Biochemist: What is the target, and what is its site like?

Structural biologist: It is a DUF2288 domain-containing protein from a Porticoccaceae bacterium. The site spans helices, strands and loops, mixing small and aromatic residues with charged ones. All structures and binding outcomes here come from computation, not measurement.

Biochemist: The target sequence is: MDDLRDHLNLETGKISWRELQKHYAAGNVMAVCKGADLIEIAIAFHEDKRSRVESWLSDKTLFEIDDQLALKLHETDAEHWAVVIPPFVLVQET

The starting design, a 72-residue minibinder, is: MPNLSLRERLRLRNLARRIIRVFRASARGEPISEEEREVIAENIRELSPDQLRVLREDVRRERARVRREARQ

Structure prediction before any mutation:
Amino acid sequence: MDDLRDHLNLETGKISWRELQKHYAAGNVMAVCKGADLIEIAIAFHEDKRSRVESWLSDKTLFEIDDQLALKLHETDAEHWAVVIPPFVLVQET
Amino acid sequence: MPNLSLRERLRLRNLARRIIRVFRASARGEPISEEEREVIAENIRELSPDQLRVLREDVRRERARVRREARQ
């Protein structure tokens, strides 16, 4: 339990939109709103906690970046915290 | 319903949303990137029959959602 959180924290890094864009184009990016615990959500992905993830999708804590937001992030080359849970990259604005 | 993992279900949901976005952009006469078309094609080619059935349901659901929003 603690080992997984520690492992994911160590693997969390900063990513610019330029680097993220190819993962977004592949359909592999999910975003986490500010204020939510990115690592907690990553653990739920890793452990297949379906009901938890569905709850976060329902209340917009977790969301797919739509084309309008992607264009804005491209224009600003926005920076995010990122953690990889294959095939997904989970991201949160710095 | 097929026993798909959370990550597989979410991948299919996101694919369905991308398919609908492409169809809507095409209907408006907007250009669609070759990369986006290839991503969709690659993902569809990899799907099992059960995954394709789930994808078709997800596409129907997303189309309905988008049509509701367009009326606003």

Each variant is made from the best design so far, the parent sequence, and compared with it. Does N to T at position 43 compromise recognition of the target?

Structural biologist: No, predicted recognition improves greatly. The starting design cannot be placed reliably on the target, whereas this variant can. T43, in the binder's second helix, only grazes target A26, which hardly explains so large a gain. The edit is carried forward.

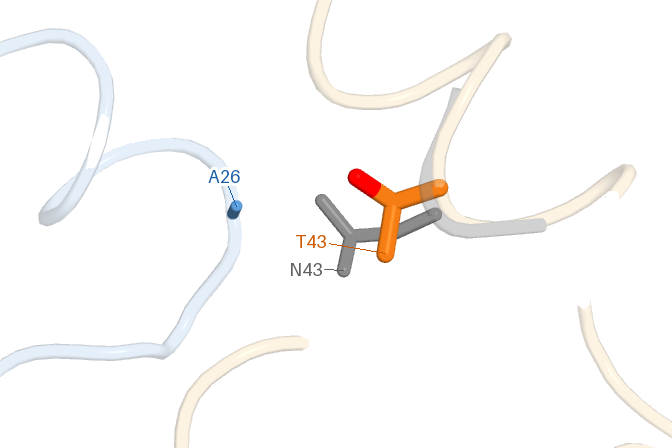
N to T at position 43 near target A26, with the old binder laid onto the new pose, the old side chain gray, the new one orange and target residues blue. In every panel, a dashed line is a polar contact in that particular model; some don't hold up in repeat predictions, and the text doesn't count them.

Biochemist: Any binding penalty from R to P at position 21 with V to I at position 39?

Structural biologist: None is predicted, and no bonus either. In the binder's first helix, P21 still rests against target D67 but lacks the arginine's salt bridge. In the second, I39 keeps the valine's contacts with target A25 and A26 and adds K22. The effects may cancel or both be small. Neither edit is kept.

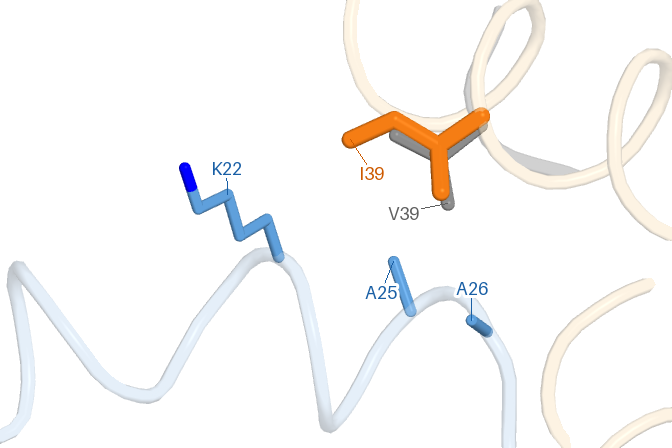
V to I at position 39, with target K22, A25 and A26.

Biochemist: Choose one label for L to I at position 15 with V to L at position 39: beneficial, detrimental, or neutral.

Structural biologist: Strongly detrimental, as modelled. First-helix L15 brushes target A25, A26 and G27, while I15 misses A25. L39 trades target A26 for K22, and binder R11 loses its hydrogen bond to the A26 backbone. Altered side-chain shapes may spoil the fit here, though neither edit can be blamed separately.

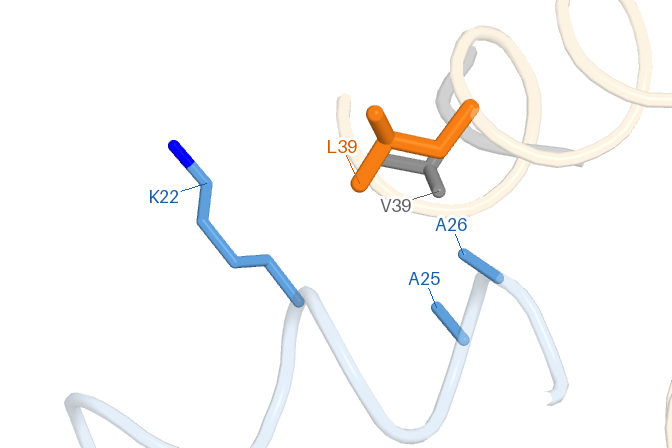
V to L at position 39, with target K22, A25 and A26.

Biochemist: Does R to E at position 7 compromise recognition?

Structural biologist: Yes, predicted recognition is severely compromised. R7, in the binder's first helix, hydrogen-bonds to the backbone of target F45, H46 and P86, lies against F45, I85 and F88, and forms a salt bridge with D48. With glutamate, the binder has no dependable placement. A negative charge beside target D48 and those backbone carbonyls is probably repelled.

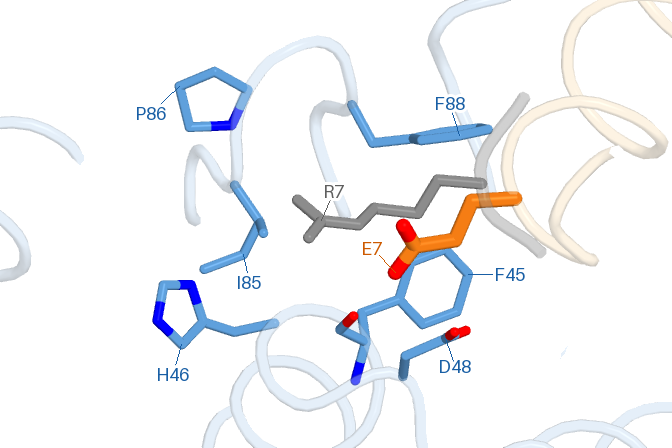
R to E at position 7, with target F45, H46, D48, I85, P86 and F88.

Biochemist: Any penalty from R to D at position 18?

Structural biologist: Yes, a large predicted penalty. First-helix R18 hydrogen-bonds to target Y24, leans on Y24 and A25, and pairs with both E64 and D67. Aspartate leaves the binding mode uncertain, plausibly because it is short and brings a negative charge toward two acids.

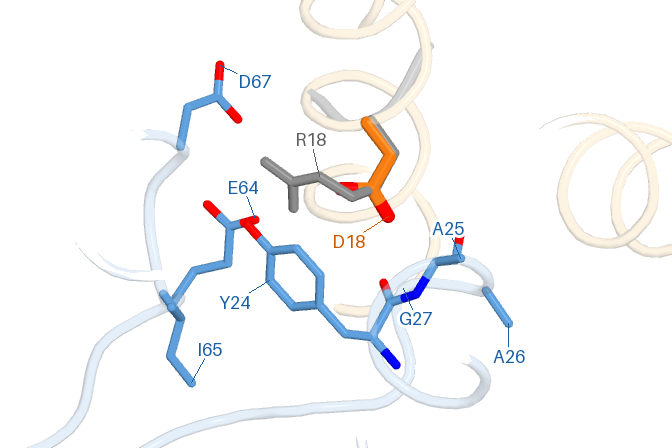
R to D at position 18, with the variant laid onto the earlier design's pose, near target Y24, A25, E64 and D67.

Biochemist: Is V to E at position 39 beneficial, detrimental, or neutral?

Structural biologist: Detrimental in the prediction. Valine covers target A25 and A26, whereas glutamate meets K22 and A25 with no salt bridge to the lysine. The alanines offer methyl groups, so a nonpolar partner probably suits them better than a carboxylate that needs water around it.

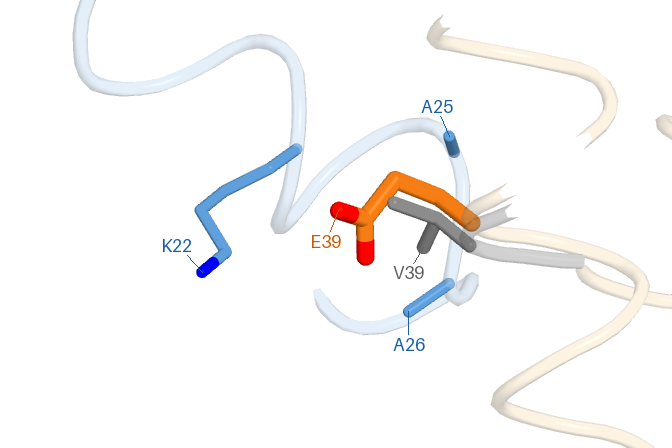
V to E at position 39, with target K22, A25 and A26.

Biochemist: Does N to H at position 14 compromise recognition?

Structural biologist: Yes, modelled recognition suffers badly. N14, in the binder's first helix, hydrogen-bonds to the backbone of target G27 and V29 and nestles against G27 and E64. With histidine, no convincing complex emerges. The larger ring likely cannot reproduce the amide's geometry so close to the target backbone.

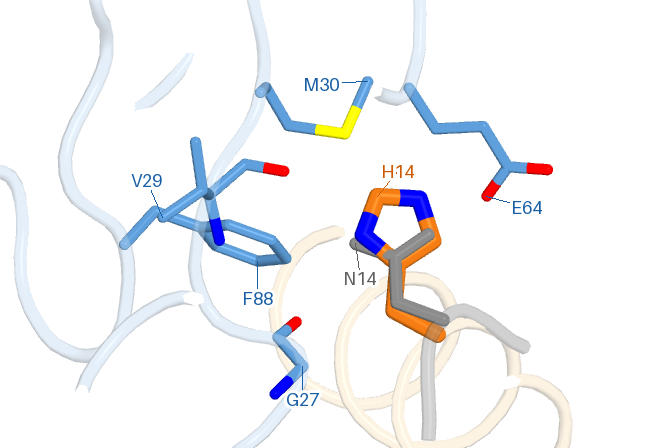
N to H at position 14, with target G27, V29, M30, E64 and F88.

Biochemist: Any binding penalty from R to Y at position 18?

Structural biologist: Yes, a penalty is predicted. Tyrosine preserves the packing with target Y24 and A25 but gives up the hydrogen bond and both salt bridges, while binder R21 picks up a bridge to target E64. Retaining bulk without adding negative charge may be why it costs less than aspartate.

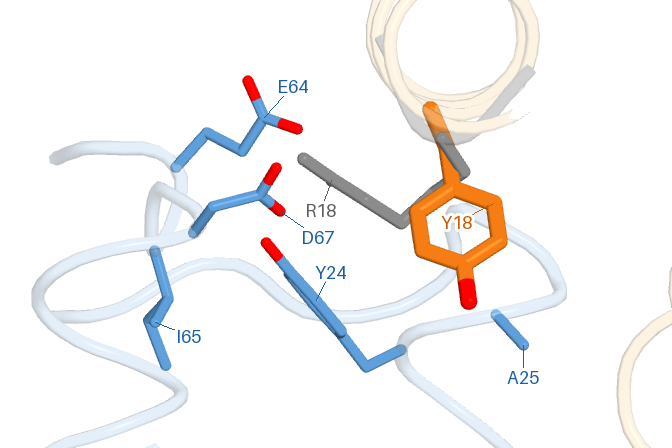
R to Y at position 18, with target Y24, A25, E64, I65 and D67.

Biochemist: Which label fits R to M at position 17: beneficial, detrimental, or neutral?

Structural biologist: Detrimental, as computed. First-helix R17 forms a salt bridge with target E64, while methionine finds no lasting partner. Binder R18 also loses its bridge to that acid. Binder R13 gains one, which apparently does not compensate.

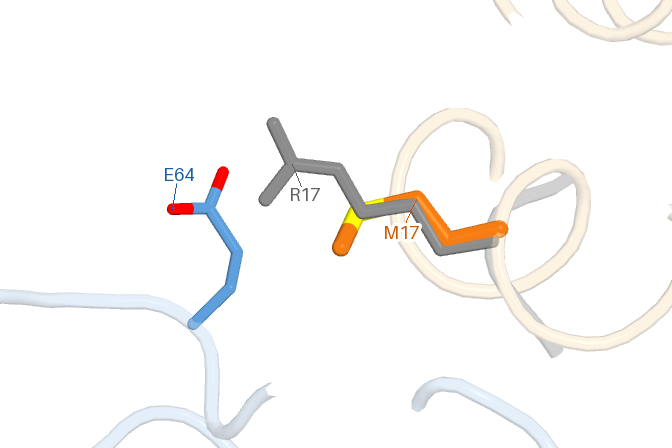
R to M at position 17, with target E64.

Biochemist: Does N to M at position 14 with V to Q at position 39 compromise recognition?

Structural biologist: Yes, heavily, according to the prediction. The binder no longer settles into a credible position. Methionine cannot make the asparagine's side-chain hydrogen bonds to target G27 and V29, and glutamine puts a polar group where valine meets target A25 and A26. Either edit could be responsible, or both.

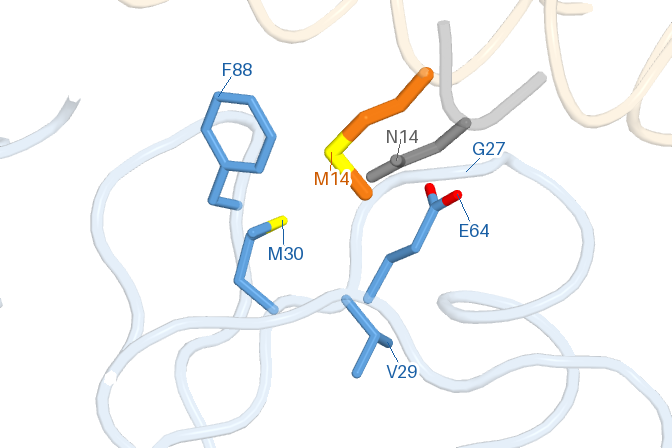
N to M at position 14, with target G27, V29, M30, E64 and F88.

Biochemist: Any penalty from R to L at position 7 with E to I at position 36?

Structural biologist: None; it's a predicted bonus. L7 gives up the arginine's hydrogen bonds and salt bridge but stays against target F45 and F88. In the second helix, I36 sits on target A25, which glutamate only skims. Binder L15 now presses on target A26, and binder E35 contacts target K22 with a salt bridge, although binder L10 leaves target F45. Nonpolar side chains seem to suit both patches, but the credit cannot be divided. Both edits enter the parent sequence.

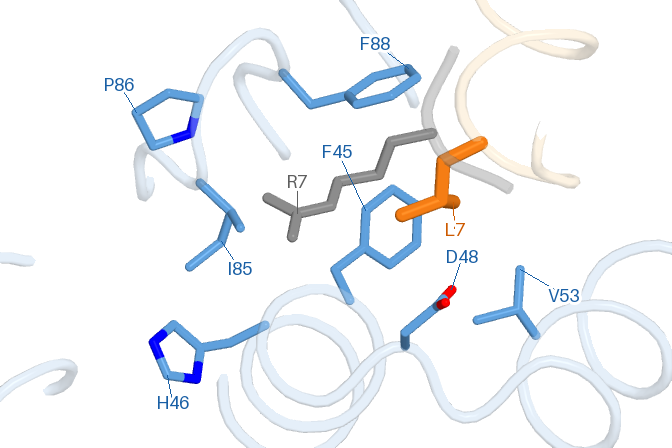
R to L at position 7, with target residues including F45, D48 and F88.

Biochemist: Choose a label for E to Q at position 8: beneficial, detrimental, or neutral.

Structural biologist: Neutral, as modelled. Neither residue at this first-helix position engages the target consistently, so removing the charge probably matters little to the interface. The parent sequence stands.

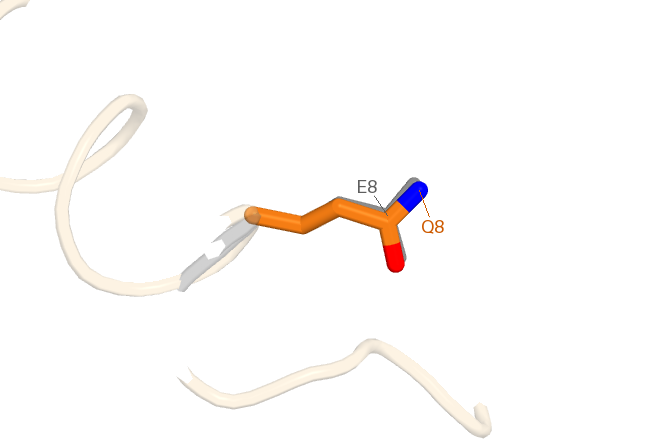
E to Q at position 8, with no target residue close enough to draw.

Biochemist: Does I to Y at position 40 compromise recognition?

Structural biologist: Yes, predicted recognition falls sharply. Both side chains reach target A25 from the second helix, but their neighbours change partners. Binder I36 moves from target A25 to K22, and binder T43 loses its packing with target A26. The bulky ring may be pushing this helix out of its close fit.

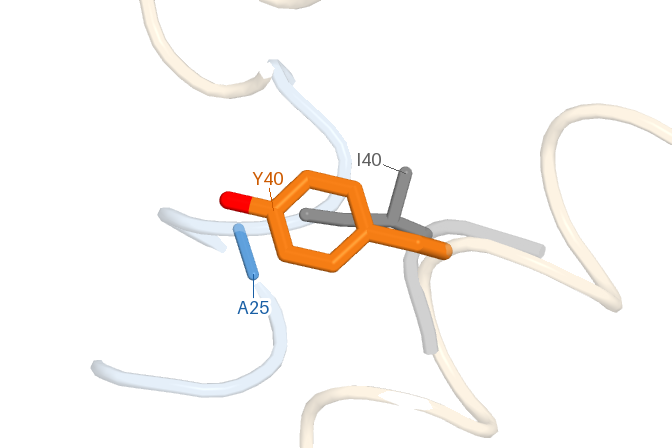
I to Y at position 40, with target A25.

Biochemist: Any binding penalty from R to T at position 21?

Structural biologist: None; the prediction shows a bonus. In this parent sequence, R21 simply lies against target D67. Threonine keeps that contact and adds a hydrogen bond, so its hydroxyl appears well placed for the carboxylate. The edit is carried forward.

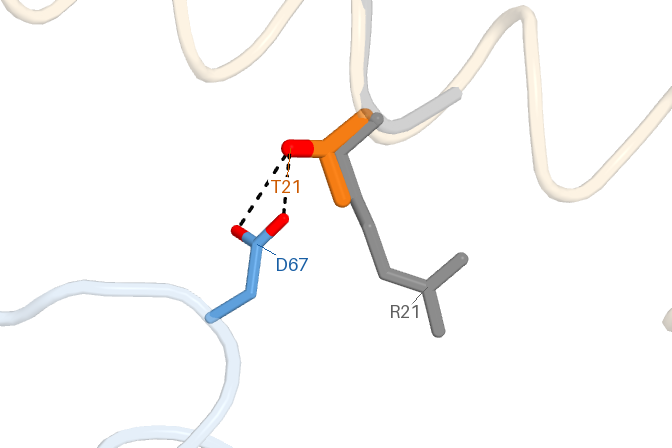
R to T at position 21, with target D67.

Biochemist: Is R to A at position 37 beneficial, detrimental, or neutral?

Structural biologist: Neutral in the prediction. This second-helix position has no persistent contact with the target as arginine or alanine, so the long side chain seems dispensable there. The edit is not kept.

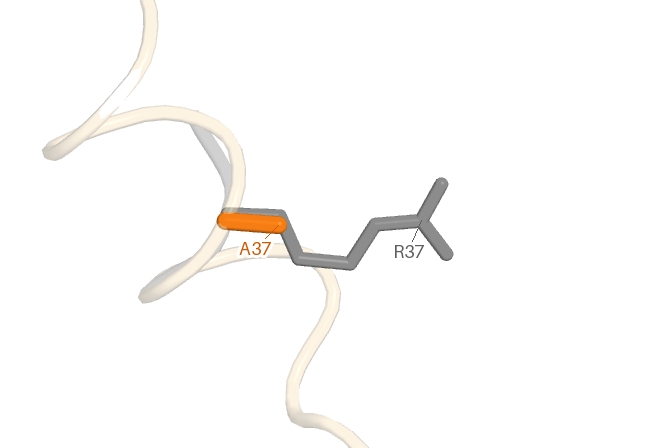
R to A at position 37, with no target residue near enough to show.

Biochemist: Does E to Q at position 8 with D to N at position 58 compromise recognition?

Structural biologist: No, computed recognition is essentially unaffected. Both edits turn acids into amides, in the binder's first and third helices respectively, and neither position holds on to the target before or after. The parent sequence is unchanged.

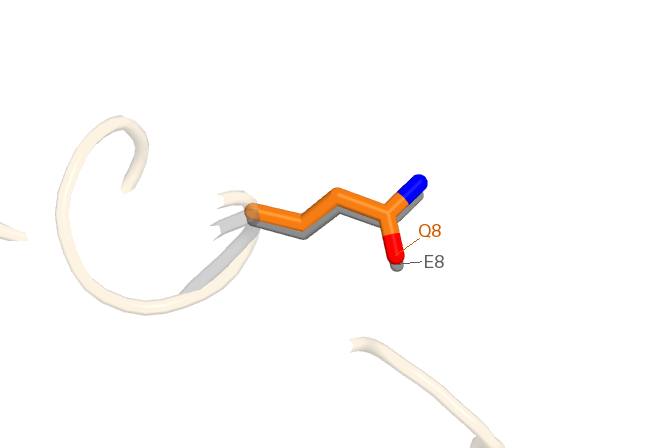
E to Q at position 8, with no target residue within drawing range.

Biochemist: Any penalty from D to N at position 58 alone?

Structural biologist: None is expected, and no bonus either. Neither side chain has a regular partner on the target, and the result agrees with the paired variant. The binder keeps D58.

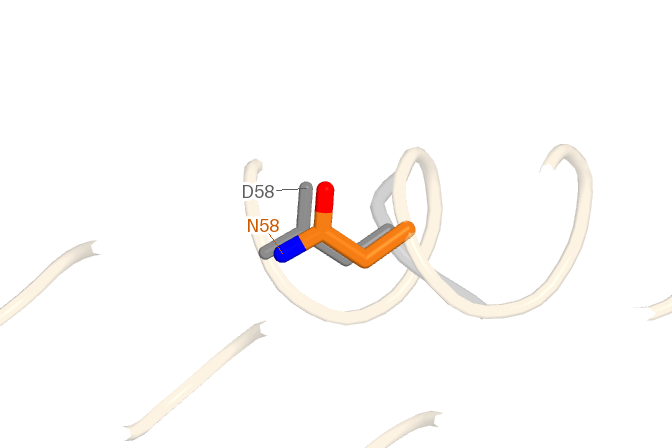
D to N at position 58, with no target residue close enough to draw.

Biochemist: Choose one label for L to A at position 10 with I to V at position 36: beneficial, detrimental, or neutral.

Structural biologist: Strongly detrimental, as predicted. First-helix L10 rests on target M30, and binder I36 on target A25. With both shortened, the binder's placement becomes unreliable. Lost nonpolar packing is a reasonable inference, though this variant does not show which loss matters more.

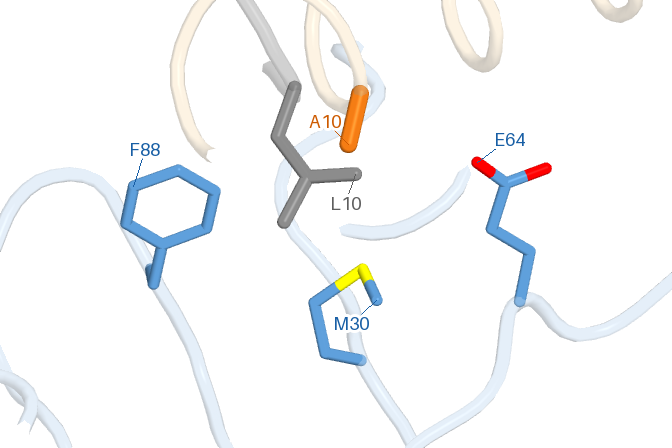
L to A at position 10, with target M30, E64 and F88.

Biochemist: Does R to M at position 13 compromise recognition?

Structural biologist: No, predicted recognition is about the same. First-helix R13 makes no sustained target contact in this parent sequence, and neither does methionine. Unlike the same edit at position 17, this one removes no salt bridge to the target. It is not kept.

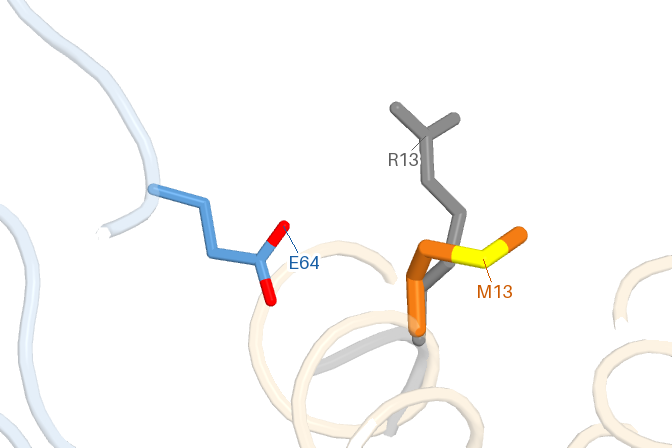
R to M at position 13, with target E64.

Biochemist: Which design is best overall?

Structural biologist: The predictions favor this sequence: MPNLSLLERLRLRNLARRIITVFRASARGEPISEEIREVIAETIRELSPDQLRVLREDVRRERARVRREARQ

It carries N to T at position 43, R to L at position 7, E to I at position 36 and R to T at position 21. Its predicted binding is far better than the starting design's, and its interface is modelled with confidence.

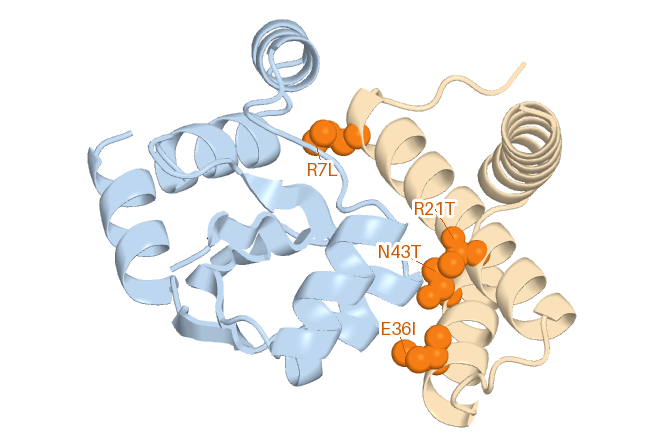
The whole final complex, with the target pale blue, the binder pale orange and side chains that differ from the start as orange spheres.

Biochemist: So what does this target want from a binder?

Structural biologist: The predictions favor a first helix that begins with nonpolar contacts and continues with well-placed polar ones. Binder L7 and L10 meet target F45 and M30, while binder L6, which no variant changes, lies along target R50, V53 and E54. Binder R11, also unchanged, hydrogen-bonds to target A26 and N28, and the small amide of binder N14 reaches the target backbone at G27. The target's acids favor arginines at binder positions 17 and 18, bridging to E64 and D67 respectively, with R18 also bonding to target Y24. A threonine at binder position 21 adds a hydrogen bond to D67.

On the second helix, the predictions favor compact, branched side chains. Binder I36, V39, I40 and T43 gather around target A25 and A26, joined by L15 from the first helix, while binder E35 pairs with target K22. Binder positions 8, 13, 37 and 58 tolerate the edits tried.

The predictions argue against acids at binder positions 7, 18 and 39, histidine at 14, methionine at 17, and tyrosine at 18 or 40. They also disfavor shortening 10 and 36 together, pairing isoleucine at 15 with leucine at 39, and pairing methionine at 14 with glutamine at 39.